# Reading an antibody interface on D-aminoacyl-tRNA deacylase

Let's begin with a proline, in a loop just past the end of a helix. That loop and helix form much of our site on the target, D-aminoacyl-tRNA deacylase.

Here is the target: MRAVVQRVSCASLTVEGHSGAQIGPGLTVLLAIAPGDGSRDIDWMVRKLLGLRIFEDDSGKMNASVVDIRGALLIVSQFTLYGDTSRGNRPGFSASAPYETAHEIYNQFVDRLRSSSPLVVQTGVFGRDMQVSLTNDGPVTMILDTP

And here is our starting antibody Fv: VH: QVQLQESGAELVRPGASVKLSCKASGYSSDYFLINWVKQRPGQGLEWIGNISFWFPLGNYNQKFKDKATLTVDKSSNTAYIQLSSPTSEDSAVYYCTRYYEQNAYWGQGTTLTVSA VL: DIQLTQSPALMSASPGEKVTMTCSASSSVEQLYWYQQKPRSSPKPWIYLRHKRGSGVPARFSGSGSGTSYSLTISSMEAEDAATYYCQQGSSPEWTFGGGTKLELK

Modelled complex:
Amino acid sequence: MRAVVQRVSCASLTVEGHSGAQIGPGLTVLLAIAPGDGSRDIDWMVRKLLGLRIFEDDSGKMNASVVDIRGALLIVSQFTLYGDTSRGNRPGFSASAPYETAHEIYNQFVDRLRSSSPLVVQTGVFGRDMQVSLTNDGPVTMILDTP
Amino acid sequence: QVQLQESGAELVRPGASVKLSCKASGYSSDYFLINWVKQRPGQGLEWIGNISFWFPLGNYNQKFKDKATLTVDKSSNTAYIQLSSPTSEDSAVYYCTRYYEQNAYWGQGTTLTVSA
Amino acid sequence: DIQLTQSPALMSASPGEKVTMTCSASSSVEQLYWYQQKPRSSPKPWIYLRHKRGSGVPARFSGSGSGTSYSLTISSMEAEDAATYYCQQGSSPEWTFGGGTKLELK
């Protein structure tokens, strides 16, 4: 399971031209599901996202989590994080899970994230064309891969 | 196995503060919430709010913001709901519940009766 | 708050009849759940995430829908299915329950 995590002051999402999710300060998470991802990978990623200390504390050091700042999370399915261009400019996506498997694991991930903290969790719509707008606050961007 | 054990039935007089408990046992992840739900006799389910054992955060239904106070004791794995200034409108069954791995676990419910 | 409206509030069915009840949301939800509750019992998880049956839930039960419109269907009514059914949304930090549909055996 792979995530690109951005610290944001705000983010919003539209789905095929219709208004969707919006968050203030928090994390925008682009998430890709790999073949064989399961409950262990979900738990690791949820724990990592909630505990990741990339927000500034009172001394200006990155020592606070999204929970510490009472932030929000925007979760967006993004299978293209497994895009492979090692053999040319047209990406291959064989490292990403098939659509139905990815959809199922994505839904389990969102459910687990929502049941793991009282924070606002907003999402896009899996498999749809989406437009994501964000203000990366920093900038701060992290790439997370489950072991 | 995950279990939620609620305190026994309570009979209180109007205005006497009351505190109900919900003890969580069994395996669990480090991060989870206890949700509280009210059901008056013959009525539907009302969500009161939730509280985390690991974060000093919770959410309240606006209707219950001035009625209910949710707290936790991590050392005993017990969640509490305190009802201020109870009236007959507060006579109900109070459930605690949590989700884990696509399952909902519910306590048996605590019946609160506020005598007229 | 996301409001959930269940219809009908009360219905009856004979054994073998197909039963369908609805849950309408005031805005789009993706985390929708169904509960079965019998008298003097706590609510039982019945349908998860719009369509997945809970543990021990008979195959005659199915959930469907998306966005703002959801349904619970019993393909063939049985006497034990007489209960009150609630929908619940978990797509916001505030949970909301529908008002319930009471299903009686005719």

H: marks the binder's heavy chain and L: its light chain, each numbered sequentially; unprefixed residues, like our proline, Pro118, are the target's. Nobody has measured binding here: every structure and outcome is a computed prediction. We compare each candidate with the baseline, the best design so far.

## H:L33P, L:Y33D and L:K52R

Here we examine H:L33P, L:Y33D and L:K52R, and predicted binding is greatly diminished. In the baseline, H:Leu33 rests against Ser117 and Pro118, L:Tyr33 hydrogen-bonds to Asp111, and L:Lys52 forms a salt bridge with Glu104. The candidate cannot be placed reliably. An aspartate facing Asp111 might be repelled, but we can't single out a cause.

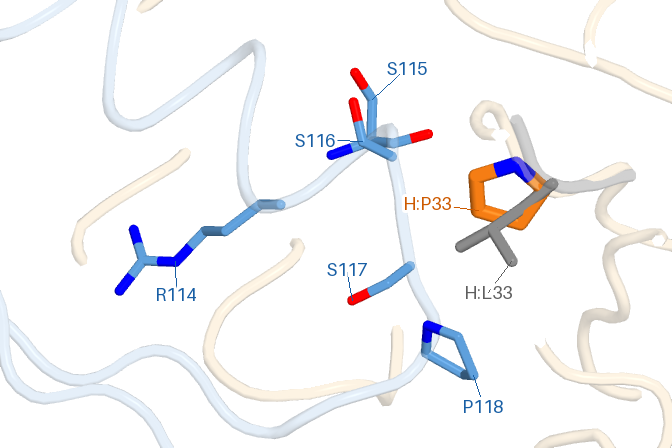
H:L33P, overlaid on the baseline pose near Arg114 through Pro118, with the old side chain gray, the new orange and the target blue. Only one of the repeated predictions is pictured each time, with dashes for its possible hydrogen bonds; the description keeps to bonds found in a majority of the models.

## H:N59D

The model's output for H:N59D is severely impaired binding. H:Asn59 hydrogen-bonds to the backbone of Pro118; with aspartate, no dependable pose emerges. Proline's backbone can only accept a hydrogen bond, so losing asparagine's donor is a likely explanation.

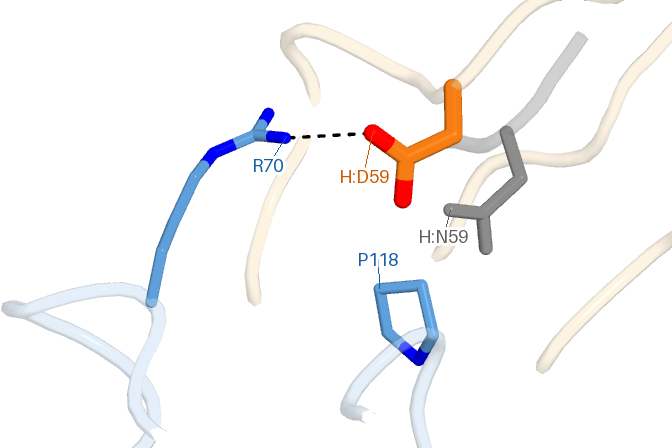
H:N59D beside Arg70 and Pro118.

## H:L57R

Compared with the baseline, H:L57R produces far looser predicted binding. The leucine lies against Val67, Arg70 and Pro118, while the arginine leaves the complex uncertain. A positive charge probably suits neither this largely nonpolar patch nor neighboring Arg70.

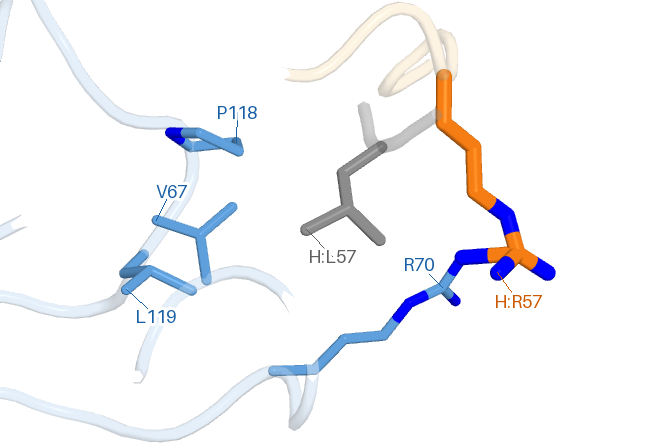
H:L57R with Val67, Arg70, Pro118 and Leu119.

## H:G58D, L:Y33E and L:L49G

Now, when it comes to H:G58D, L:Y33E and L:L49G, modelled binding gets much worse. H:Gly58 only grazes Pro118, while L:Tyr33 and L:Leu49 both engage Asp111. We have no trustworthy new pose, though stripping Asp111 of its partners and offering it another acid could be costly.

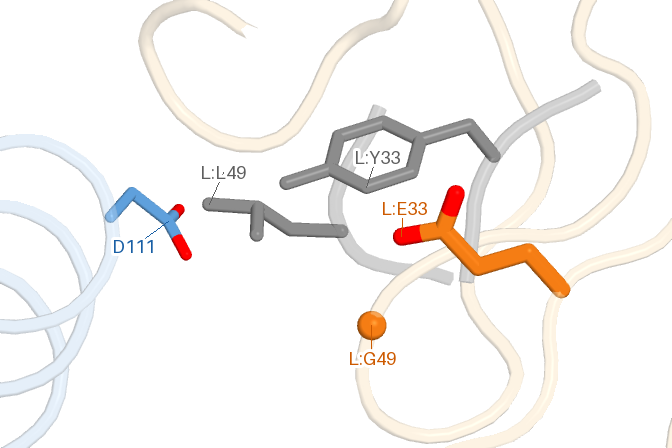
L:L49G and L:Y33E around Asp111.

## H:L33H, H:G58W and L:E30V

For H:L33H, H:G58W and L:E30V, the predicted result is a large loss against the baseline. H:Leu33 and H:Gly58 flank Pro118, and L:Glu30 brushes Thr123 and Gly124. The new rings may crowd the proline's loop, but without a credible pose that remains a guess.

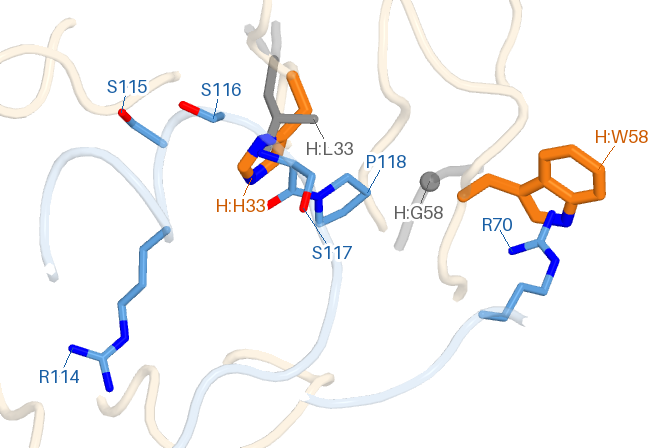
H:L33H and H:G58W near Arg70 and Arg114 through Pro118.

## H:Y31L, H:G58T and L:K52T

Next we examine H:Y31L, H:G58T and L:K52T, which sharply diminish computed binding. H:Tyr31 leans on Arg47, Leu50 and Ser116, and H:Gly58 skims Pro118. Threonine cannot reproduce L:Lys52's salt bridge to Glu104. The candidate's placement is unresolved, as is each change's share.

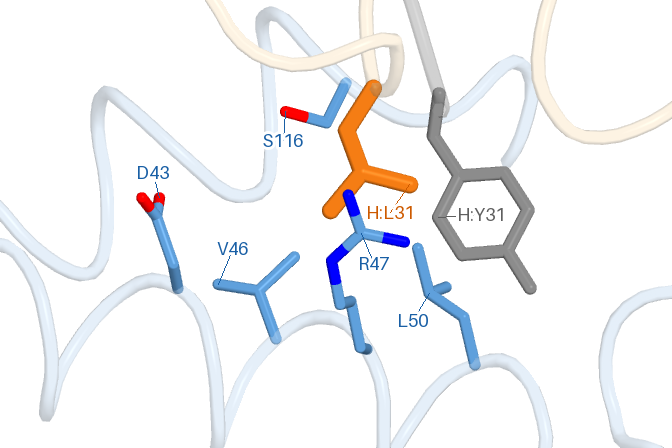
H:Y31L among Asp43, Val46, Arg47, Leu50 and Ser116.

## H:L33Y

For H:L33Y, the model returns heavily impaired binding. Leucine's fit against Ser117 and Pro118 gives way to an unsettled complex. With proline and histidine also appearing in losing candidates, I infer that this CDR-H1 position prefers leucine's compact, nonpolar shape.

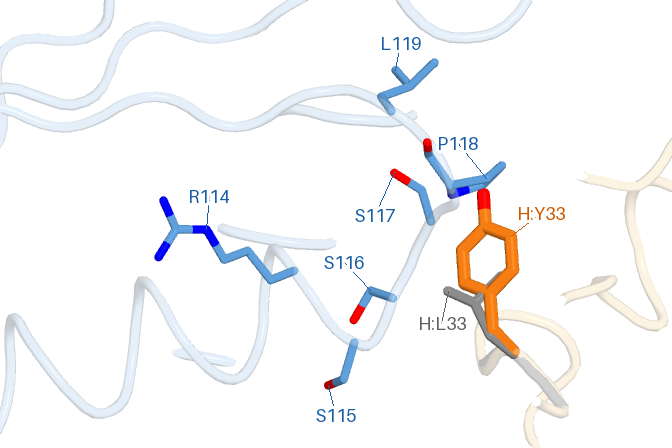
H:L33Y overlaid on the baseline pose beside Arg114 through Leu119.

## H:D30Y, H:S52W and H:Q102Y

Against the baseline, H:D30Y, H:S52W and H:Q102Y produce much looser predicted binding. Originally, H:Asp30 pairs with Arg47, H:Ser52 just reaches Pro118, and H:Gln102 meets Gln108. No convincing pose remains; the lost charge or the added bulk could be responsible.

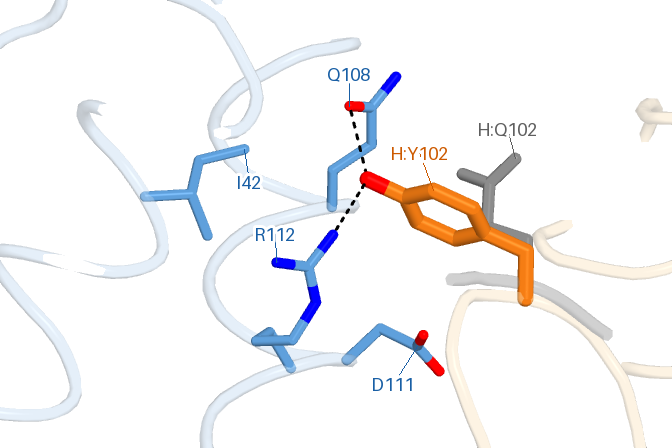
H:Q102Y near Ile42, Gln108, Asp111 and Arg112.

## H:Y31L, L:E30D and L:G90N

When it comes to H:Y31L, L:E30D and L:G90N, predicted binding gets better. Where L:Glu30 only brushed the target, the shorter aspartate forms a salt bridge with Arg114 and hydrogen-bonds to Thr123, although L:Gln31 leaves Arg114. H:Leu31 keeps Arg47 and Ser116 but gives up Leu50. L:Asn90 lightly contacts Asp111 as well as Arg114, which the glycine already grazed.

The salt bridge is an attractive explanation, but nothing isolates it. Notice that H:Y31L also appeared in a losing combination, so company matters. All three changes enter the baseline.

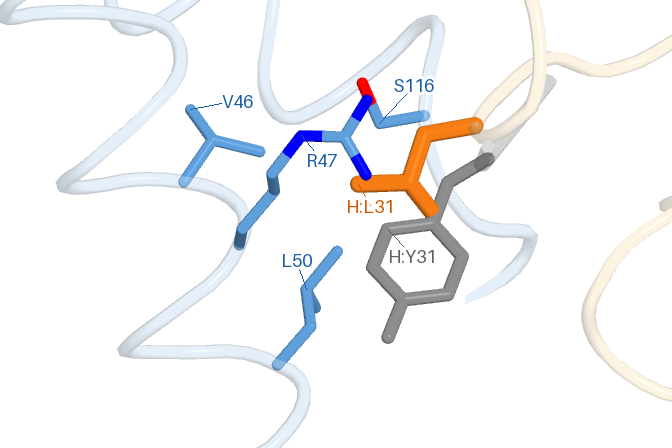
H:Y31L with Val46, Arg47, Leu50 and Ser116.

## H:L57F

For H:L57F, the computed result is a gain in binding over the baseline. By now the leucine only skims Val67, Arg70 and Pro118; phenylalanine settles against them and reaches Leu119. H:Ser52 closes on Pro118 and L:Asn90 gains a backbone hydrogen bond to Arg114, while H:Gly58 loses one to Arg70.

Recall arginine here. This CDR-H2 position seems to reward size when it comes as an uncharged, nonpolar ring. We carry H:L57F forward.

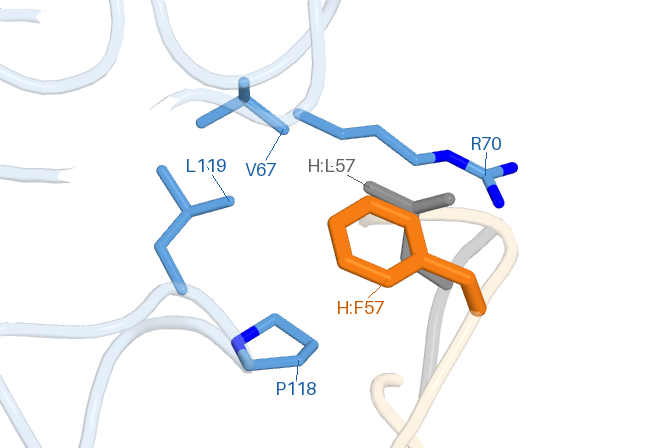
H:L57F with Val67, Arg70, Pro118 and Leu119.

## H:G58E, H:E101Q and L:S28P

Here we examine H:G58E, H:E101Q and L:S28P, and modelled binding is strongly diminished. L:Pro28 sits more firmly on Ser19 than serine did, and H:Gln101 grazes Ser39 just as glutamate did. H:Glu58 finds no lasting partner, and H:Ser52 slips off Pro118. These modest shifts don't fully explain so large a drop.

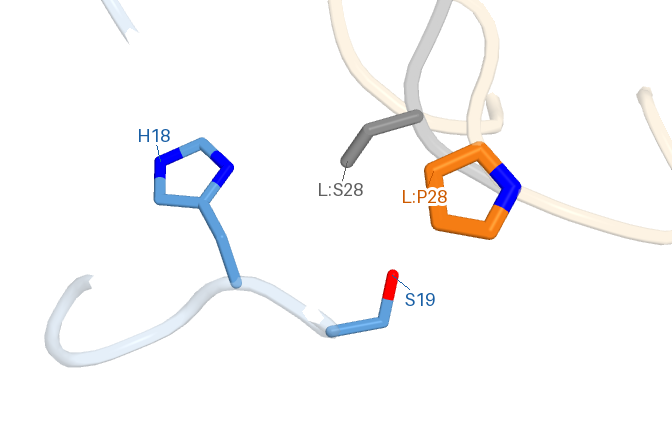
L:S28P beside His18 and Ser19.

## H:G58D

The model's output for H:G58D alone is greatly impaired binding. Glycine's light contact with Pro118 disappears, and aspartate holds nothing steadily. Elsewhere, H:Ser52 leaves Pro118, H:Phe55 leaves Ser117, and L:Gln31 loses its hydrogen bond to Asn107.

Every candidate replacing this glycine has fared badly, though only this one isolates the position. Perhaps CDR-H2 needs a backbone shape that glycine adopts most easily.

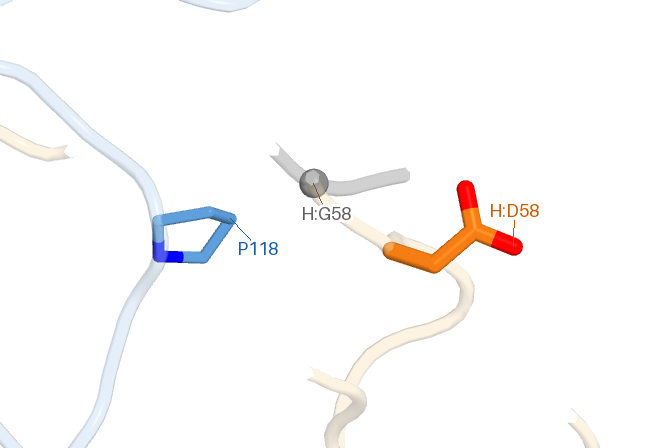
H:G58D next to Pro118.

## H:Y99R, L:Q31Y and L:P93A

Relative to the baseline, H:Y99R, L:Q31Y and L:P93A produce tighter predicted binding. In CDR-H3, tyrosine's hydrogen bond to Asp111 becomes arginine's salt bridge. L:Tyr31 preserves glutamine's hydrogen bond to Asn107 and extends onto Val110, while L:Ala93 meets Val120 as proline did. H:Phe55 gains Leu50, L:Leu49 gains Asn107, and L:Asp30 trades its Thr123 hydrogen bond for close packing.

Matching the helix's charge and covering more of its surface could both help. The changes share the credit and join the baseline together.

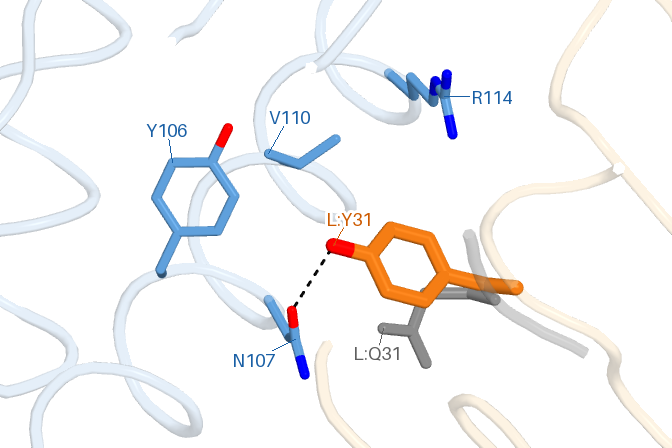
L:Q31Y with Tyr106, Asn107, Val110 and Arg114.

## H:F55Y, L:Y33F and L:L49F

As for H:F55Y, L:Y33F and L:L49F, predicted binding stays about where it was. H:Tyr55 keeps Val67 and Ser117 but swaps Leu50 for Pro118. L:Phe33, lacking a hydroxyl, loses the hydrogen bond to Asp111, and L:Phe49 keeps leucine's partners, Asn107 and Asp111. Gains elsewhere, including H:Gln102 against Gln108, may offset the losses. The baseline stands.

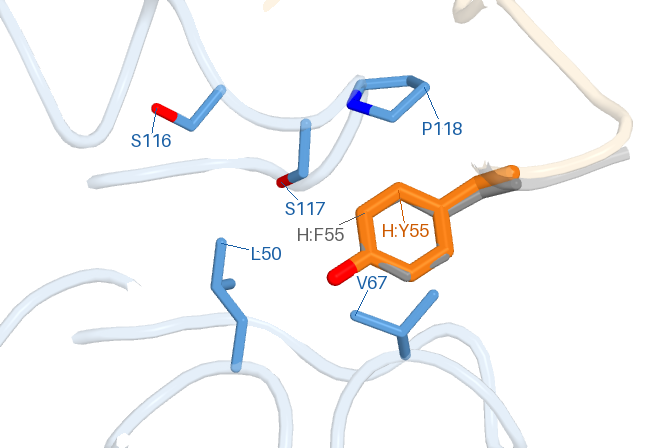
H:F55Y among Leu50, Val67, Ser116, Ser117 and Pro118.

## H:S29F

For H:S29F, the modelled result is rough parity in binding with the baseline. Serine's backbone hydrogen bond to Arg47 gives way to a ring against Asp43 and Arg112. H:Leu31 and H:Tyr100 gain hydrogen bonds to Ser116 and Asp43, respectively, and H:Asp30 no longer crowds the like-charged Asp43. The contacts look promising, yet yield no clear gain, so we keep serine.

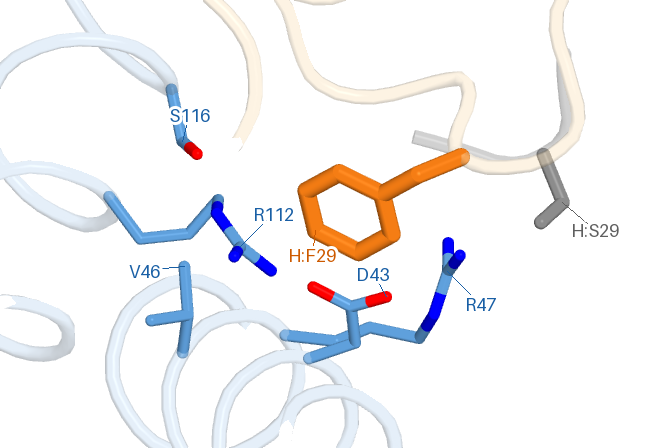
H:S29F near Asp43, Val46, Arg47, Arg112 and Ser116.

## The design we arrive at

Our best design carries H:Y31L, H:L57F, H:Y99R, L:E30D, L:Q31Y, L:G90N and L:P93A. It is predicted to bind far better than the start, with a confidently modelled interface.

Here is its sequence: VH: QVQLQESGAELVRPGASVKLSCKASGYSSDLFLINWVKQRPGQGLEWIGNISFWFPFGNYNQKFKDKATLTVDKSSNTAYIQLSSPTSEDSAVYYCTRRYEQNAYWGQGTTLTVSA VL: DIQLTQSPALMSASPGEKVTMTCSASSSVDYLYWYQQKPRSSPKPWIYLRHKRGSGVPARFSGSGSGTSYSLTISSMEAEDAATYYCQQNSSAEWTFGGGTKLELK

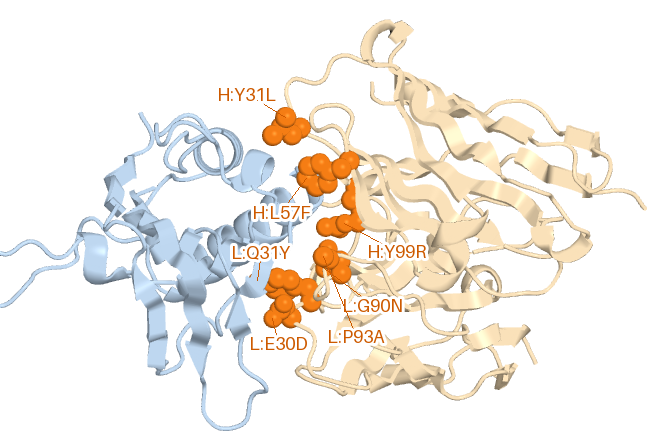
The whole final complex, with the target pale blue, the binder pale orange and side chains differing from the start as orange spheres.

## What this target wants

Around Pro118 and Val67, the predictions favor a fitted, largely nonpolar surface: compact H:Leu33, aromatic H:Phe55 and H:Phe57, a hydrogen-bond donor at H:Asn59, and glycine at H:58.

Along the helix, they favor designs with complementary charges: H:Arg99 for Asp111, H:Glu101 for Arg112, L:Asp30 for Arg114 and L:Lys52 for Glu104. L:Tyr31 adds a hydrogen-bonding ring over Asn107 and Val110. These assignments are less certain, because none was changed alone.

The predictions argue against tyrosine at H:33, arginine at H:57, and aspartate at H:58 or H:59. More tentatively, they discourage acids facing Asp111 and replacing H:Gly58 with anything at all.